# Reading a two-helix minibinder against the acetolactate synthase small subunit

Target, acetolactate synthase small subunit from Campylobacter (possibly one domain of it): MKKKVIVLFVDNNPGVLARITLLFAQRGFNISSLTVSETCIENVSRISIVVDAKEEIITQVIKQSSKLVEVHCIHLPDETNMILKDLLLLKLYIKSCDRKKICLLADLYNAKMIDISDDSLILELVASPEIIDEYLEKMQEFEILEQTRTGITAMERGVVNFHCNL

Starting binder, a 72-residue minibinder and the first baseline: SERRRRIRRALRAARFQLRFFTALEARLEAALEQSGGDDPRDEAIRNILRIARAAIRQARRQIRYYQRRLRS

All structures and binding effects described here are calculated; none has been measured.

## Around target Gln26 and Val36

Q: On the binder, Arg6 is near the start of helix 1 and Arg41 is early in helix 2. What does Arg6Tyr + Arg41Phe do?

A: This candidate is predicted to destabilize the complex strongly, so the baseline stays. Binder residue 6 has no steady target contact before or after. Arg41 lies against target Gln26, and Phe41 reaches both Ala25 and Gln26. Binder Arg27 loses target Leu22, but Ile45 picks it up. These contacts don't explain so large a drop.

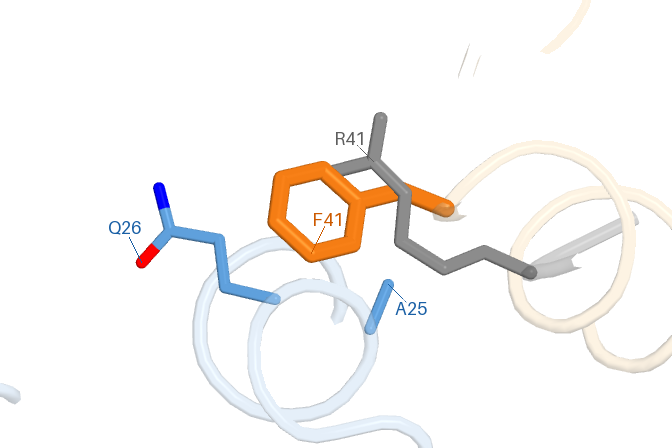
Arg41Phe beside target Ala25 and Gln26, with the old side chain gray, the new one orange and the target residues blue. Each close-up shows one of several predicted models, with close polar atoms joined by dashes; a bond that most other predictions lack is treated as absent in the text.

Q: Gln17 is midway along binder helix 1. How does Gln17Asn + Arg41Phe compare with the same baseline?

A: It scores far below, and neither substitution is kept. In the baseline, the Gln17 side chain hydrogen-bonds to the backbone of target Val36, while Arg41 touches Gln26. The candidate has no reliably modelled placement, so its new contacts can't be read. Asn is shorter than Gln and may not reach Val36, but the pair doesn't separate that from the effect of Phe41.

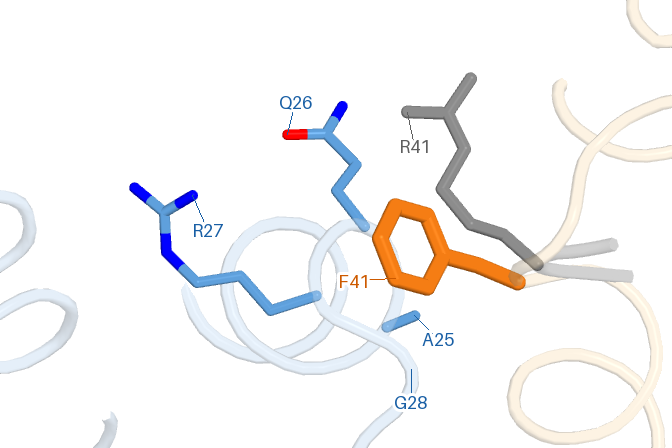
Arg41Phe near target Ala25, Gln26, Arg27 and Gly28, with the variant laid onto the baseline's pose.

Q: Phe20 is on helix 1 of the binder, and Ile45 is one turn after Arg41 on helix 2. What follows from Phe20Glu + Arg41Phe + Ile45Val?

A: The complex is predicted to be strongly destabilized, and the baseline is unchanged. Phe20 lies across target Asn12, Asn13, Pro14, Leu17 and Val36, whereas Ile45 only grazes Ala25. Again the model doesn't settle on a placement. Putting a charge where an aromatic ring covers Leu17 and Val36 is a plausible cost, though three changes are mixed here.

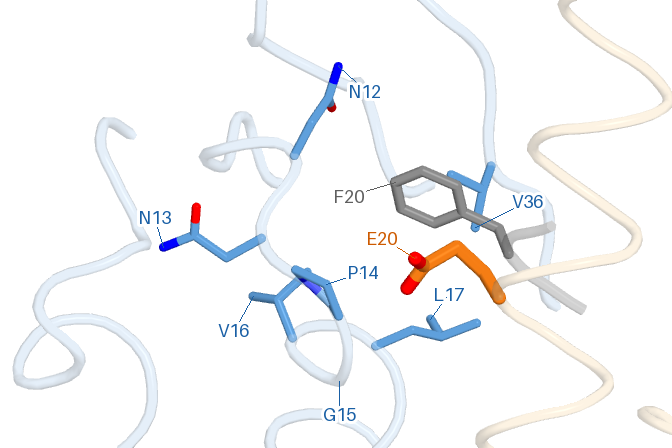
Phe20Glu facing target Asn12, Asn13, Pro14, Gly15, Val16, Leu17 and Val36.

## The middle of both helices

Q: Ala44 is in the first half of binder helix 2 and Gln62 is in the second. Does Ala44Leu + Gln62Arg change the prediction?

A: Hardly: it scores level with the baseline and isn't carried forward. Ala44 touches target Ala25 and Gly28; Leu44 keeps both and adds Phe29 and Asn30. Residue 62 has no steady contact in either form. The larger side chain covers more of the target, yet the score doesn't register it.

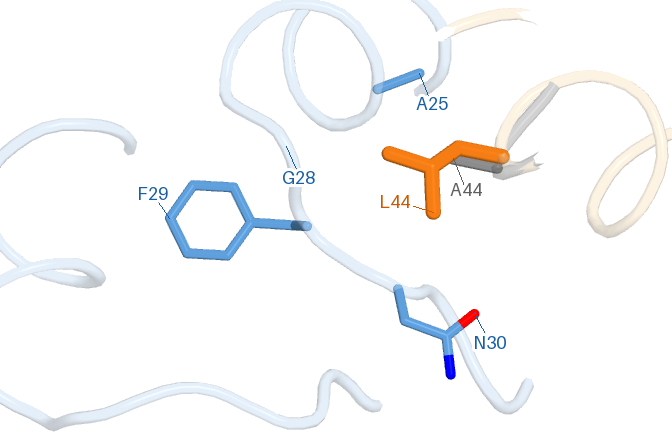
Ala44Leu over target Ala25, Gly28, Phe29 and Asn30.

Q: Phe20 returns, this time with two residues from the second half of helix 2. What is the effect of Phe20Val + Gln58Asn + Arg61Ser?

A: It is predicted to stabilize the complex, and all three substitutions join the baseline. Val20 keeps only Val36 of the five target residues Phe20 touched. On helix 2, Gln58 merely grazes Leu89, while Asn58 hydrogen-bonds to Thr148; Ser61 makes a new hydrogen bond to Glu146. These polar pairings may outweigh the contact lost on helix 1, but the credit can't be divided.

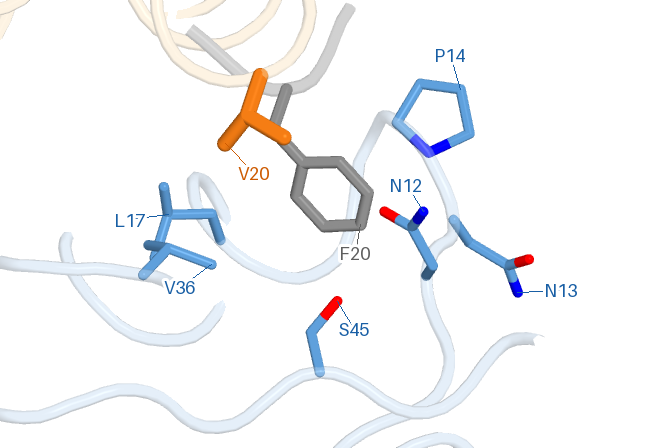
Phe20Val near target Asn12, Asn13, Pro14, Leu17, Val36 and Ser45.

Q: Ala31 is toward the end of binder helix 1. What happens with Ala31Val + Ala44Leu on the updated baseline?

A: This candidate scores above the baseline, so Val31 and Leu44 are both carried forward. Ala31 has no steady contact, whereas Val31 meets target Leu22. Leu44 again extends from Ala25 to Gly28, Phe29 and Asn30, and binder Arg41 gains a hydrogen bond to the backbone of Gln26. Added nonpolar contact is a reasonable explanation, shared between the two substitutions.

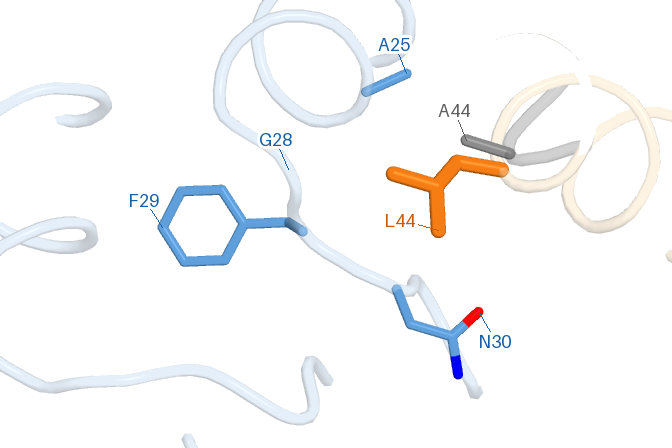
Ala44Leu beside target Ala25, Gly28, Phe29 and Asn30.

## Helix 1 along target Val36 and Glu38

Q: Phe16 and Gln17 are neighbors on binder helix 1, and Asn58 is on helix 2. How does Phe16Tyr + Gln17Glu + Asn58His fare?

A: It scores far below, and the baseline holds. There, Phe16 rests on target Asn12, Val36, Ser37 and Glu38, Gln17 hydrogen-bonds to the backbone of Val36, and Asn58 hydrogen-bonds to Thr148. No dependable placement emerges for the candidate. Glu17 adds negative charge in a region that includes target Glu38, which may hurt, but no single substitution can be blamed.

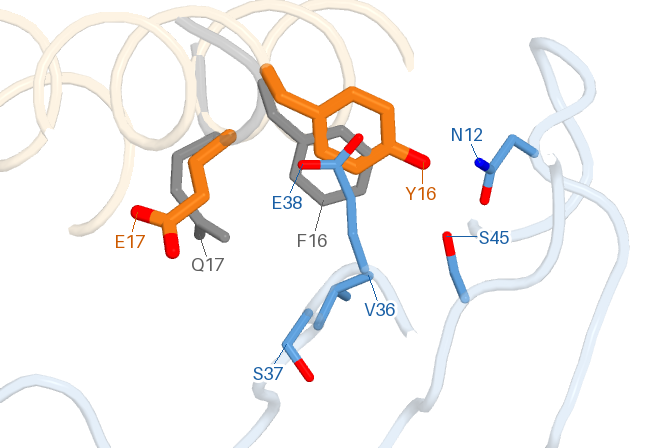
Phe16Tyr and Gln17Glu near target Asn12, Val36, Ser37, Glu38 and Ser45, with the variant laid onto the baseline's pose.

Q: Val20 and Ala23 are one turn apart on binder helix 1. What do Val20Glu + Ala23Gln do together?

A: They are predicted to destabilize the complex, and neither is kept. Val20 only grazes Leu17 and Val36, and Glu20 still rests on Val36. Gln23 gains target Pro14 and a hydrogen bond to the backbone of Gly15. Meanwhile, binder Leu28 and Val31 lose Leu22, and Leu44 loses Ala25. The new polar contacts may not repay that lost nonpolar contact.

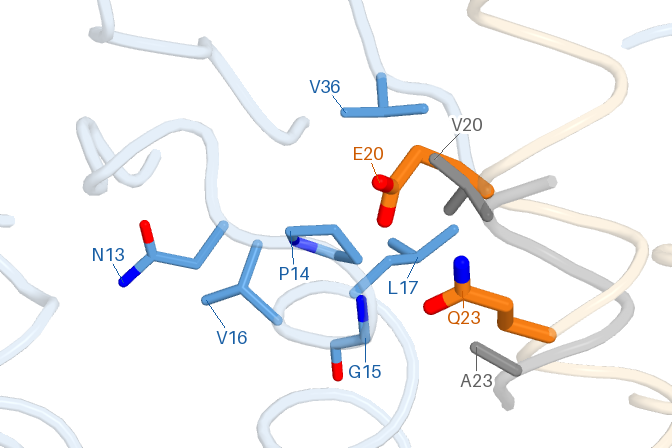
Val20Glu and Ala23Gln near target Asn13, Pro14, Gly15, Val16, Leu17 and Val36.

Q: Arg12 is in the first half of binder helix 1, and Arg41 is on helix 2. Does Arg12His + Arg41Lys matter?

A: The candidate scores about the same as the baseline, which remains in place. Arg12 forms a salt bridge with target Glu38; His12 keeps a hydrogen bond to it. Lys41 still touches Gln26 but loses Arg41's hydrogen bond to that residue's backbone. Both positions keep a polar or charged partner for the target, which may be why little changes.

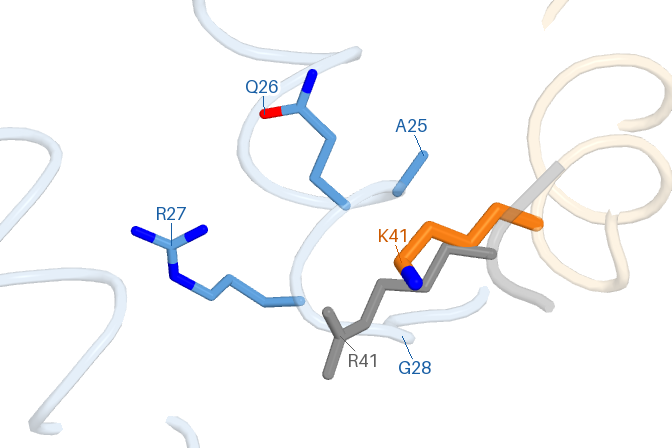
Arg41Lys near target Ala25, Gln26, Arg27 and Gly28.

## The far end of helix 2

Q: Tyr65 is near the end of binder helix 2. What comes of Arg6Tyr + Gln62Arg + Tyr65Ile?

A: This one is predicted to stabilize the complex, and all three substitutions enter the baseline. None of the original residues has a steady contact. Ile65 now sits against target Ile114 and Ile122, Arg62 touches Leu89, and Tyr6 grazes Glu124. Binder Tyr66 also gains a hydrogen bond to Glu124, while Gln17 loses its bond to the Val36 backbone. Ile65 suits its nonpolar neighbors, but its share of the gain isn't isolated.

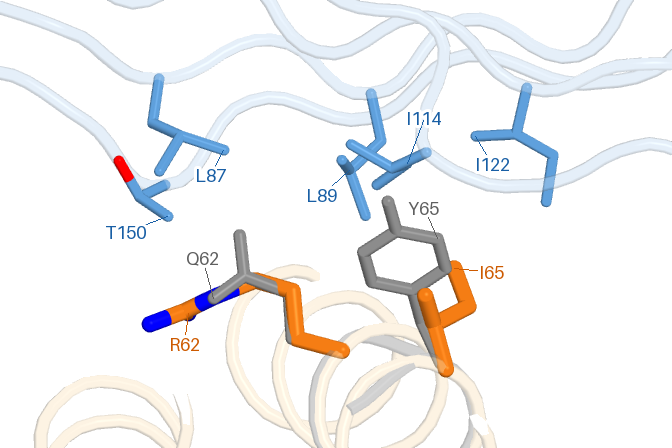
Tyr65Ile and Gln62Arg near target Leu87, Leu89, Ile114, Ile122 and Thr150, with the old binder laid onto the new pose.

Q: Phe21 is on binder helix 1; Asn47 and Arg68 are on helix 2. What is the result of Phe21Leu + Asn47Glu + Arg68Lys?

A: It scores far below the baseline, which is retained. Phe21 covers target Leu17, Leu34 and Val36, but Leu21 holds none of them steadily. Asn47 hydrogen-bonds to Asn30 and to the backbone of Ile31; Glu47 only grazes both. Lys68 preserves the salt bridge with Asp115, so it looks the least suspect. Losing an aromatic contact and two hydrogen bonds plausibly accounts for the drop.

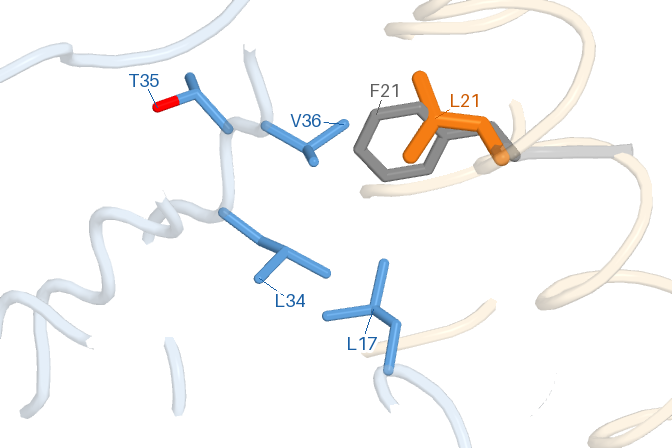
Phe21Leu near target Leu17, Leu34, Thr35 and Val36.

## Target Leu22 to Gln26 revisited

Q: A similar trio now meets a different baseline. What does Val20Glu + Arg41Phe + Ile45Val do?

A: It scores level, and the baseline doesn't change. Glu20 touches target Val36 just as Val20 does. Phe41 swaps the hydrogen bond to the Gln26 backbone for added contact with Ala25. Val45 grazes Leu22 and Ala25, where Ile45 sits firmly on Leu22. The modest losses and gains may simply offset each other.

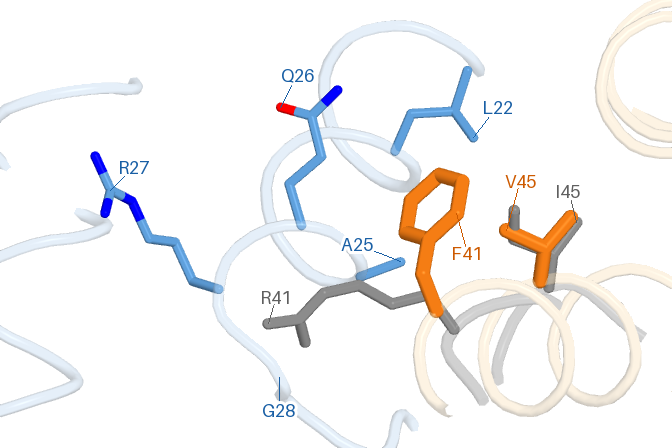
Arg41Phe and Ile45Val near target Leu22, Ala25, Gln26, Arg27 and Gly28.

Q: Arg27 is in the second half of binder helix 1. Does reversing its charge count in Arg27Asp + Arg41Phe?

A: The prediction barely moves, and neither substitution is adopted. Arg27 touches target Ala18 but has a like charge, target Arg19, close by. Asp27 keeps Ala18 and removes that clash of charges, though no salt bridge appears. Phe41 makes the same exchange as before. Any electrostatic relief seems too small to show.

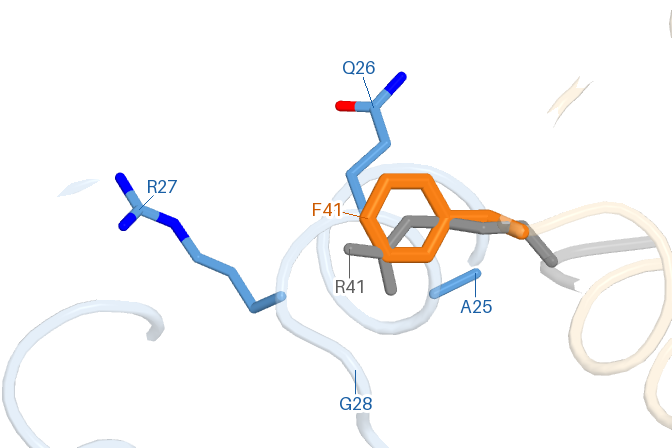
Arg41Phe near target Ala25, Gln26, Arg27 and Gly28.

Q: Arg69 is almost at the end of binder helix 2. How does Arg41Phe + Arg69Leu score?

A: Level with the baseline, which stands. Arg69 grazes target Ile114, while Leu69 touches Asp115. Nearby, binder Ile65 loses Ile114 and Tyr66 loses its hydrogen bond to Glu124, but Tyr6 gains one to Glu124 and Arg3 bonds to the Ile114 backbone. One set of contacts seems to stand in for another.

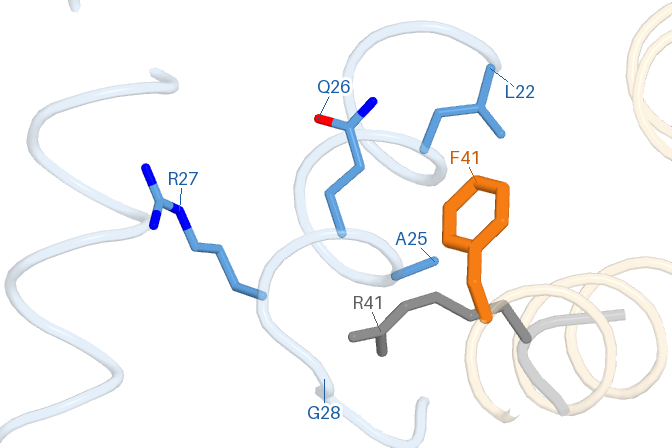
Arg41Phe near target Leu22, Ala25, Gln26, Arg27 and Gly28.

## Helix 2 against target Ile31

Q: Ile51 is near the middle of binder helix 2. What does Leu44Ala + Ile51Leu + Arg69Met change?

A: Very little: the score is about the same, and the baseline keeps its residues. Ala44 retains target Ala25 but gives up Gly28, Phe29 and Asn30. Leu51 holds Ile31 and adds Ser32, and Met69 rests on Ile114. The nonpolar contact gained at 51 and 69 may compensate for that lost at 44.

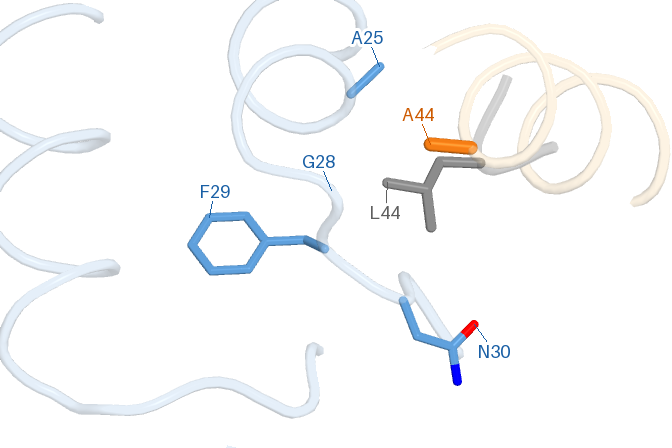
Leu44Ala near target Ala25, Gly28, Phe29 and Asn30.

Q: What if position 51 becomes polar, in Ile51Ser + Tyr66Trp?

A: The complex is predicted to be strongly destabilized, and the baseline is kept. Ile51 lies on target Ile31, but Ser51 has no steady contact. Trp66 loses Tyr66's hydrogen bond to Glu124. Binder Asn47 also loses its bond to the Ile31 backbone, and Ile48 loses Thr21. A small polar residue is a poor match for Ile31, though Trp66 may share the blame.

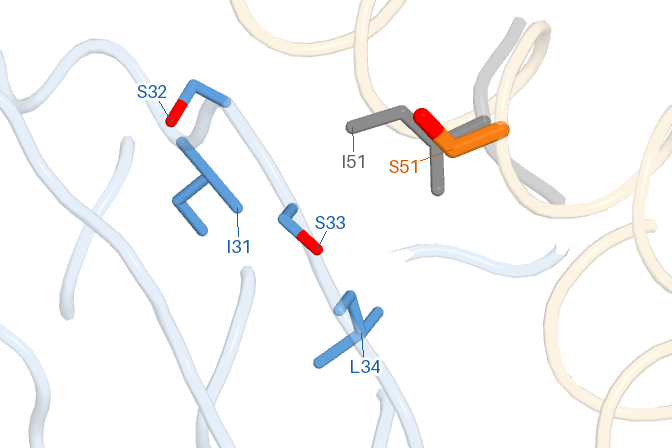
Ile51Ser near target Ile31, Ser32, Ser33 and Leu34.

## The whole interface

The best design overall is the baseline formed when Tyr6, Arg62 and Ile65 joined Val20, Val31, Leu44, Asn58 and Ser61. It scores far above the starting binder, and its modelled placement is a confident one.

Final design: SERRRYIRRALRAARFQLRVFTALEARLEAVLEQSGGDDPRDELIRNILRIARAAIRNARSRIRIYQRRLRS

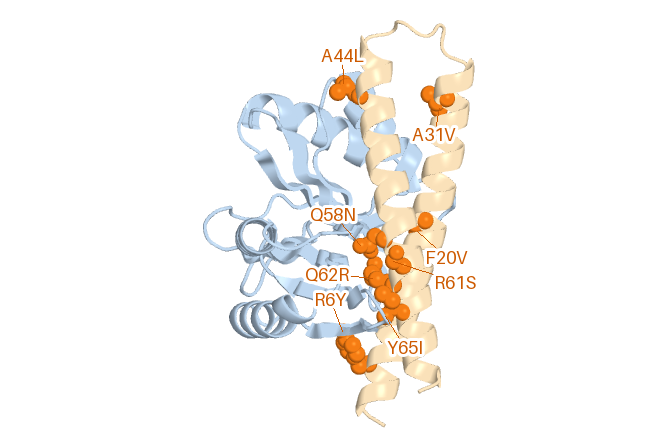
The whole final complex, with the target pale blue, the binder pale orange and the side chains that differ from the start shown as orange spheres.

## What this target wants from a binder

The predictions favor a nonpolar core shared by both helices. On binder helix 1, Phe16 and Phe21 cover the target around Val36, and Leu24, Leu28 and Val31 follow its helix from Leu17 to Leu22. On helix 2, position 51 needs a nonpolar side chain for target Ile31: Leu is tolerated, while Ser appears in a strongly destabilized candidate. Ile65 fits between Ile114 and Ile122.

Polar groups matter at particular points. Asn47 serves Asn30 and the Ile31 backbone, Asn58 serves Thr148, and position 12 needs a partner for Glu38, either Arg or His. A tyrosine at 6 or 66 can bond to Glu124. Keeping Gln17 is the cautious choice, since both candidates that replace it fall far below, each alongside other changes.

Other positions are forgiving. At 41, Arg, Lys and Phe can score alike in the later baselines, although Phe also appears in three early failures. Leu44 adds contact without proving essential, position 69 accepts several side chains, and Glu20 gives mixed results. The things to avoid are losing the aromatic ring at 21, the amide at 47 or the nonpolar side chain at 51, with the reservation that each was tested only in combination.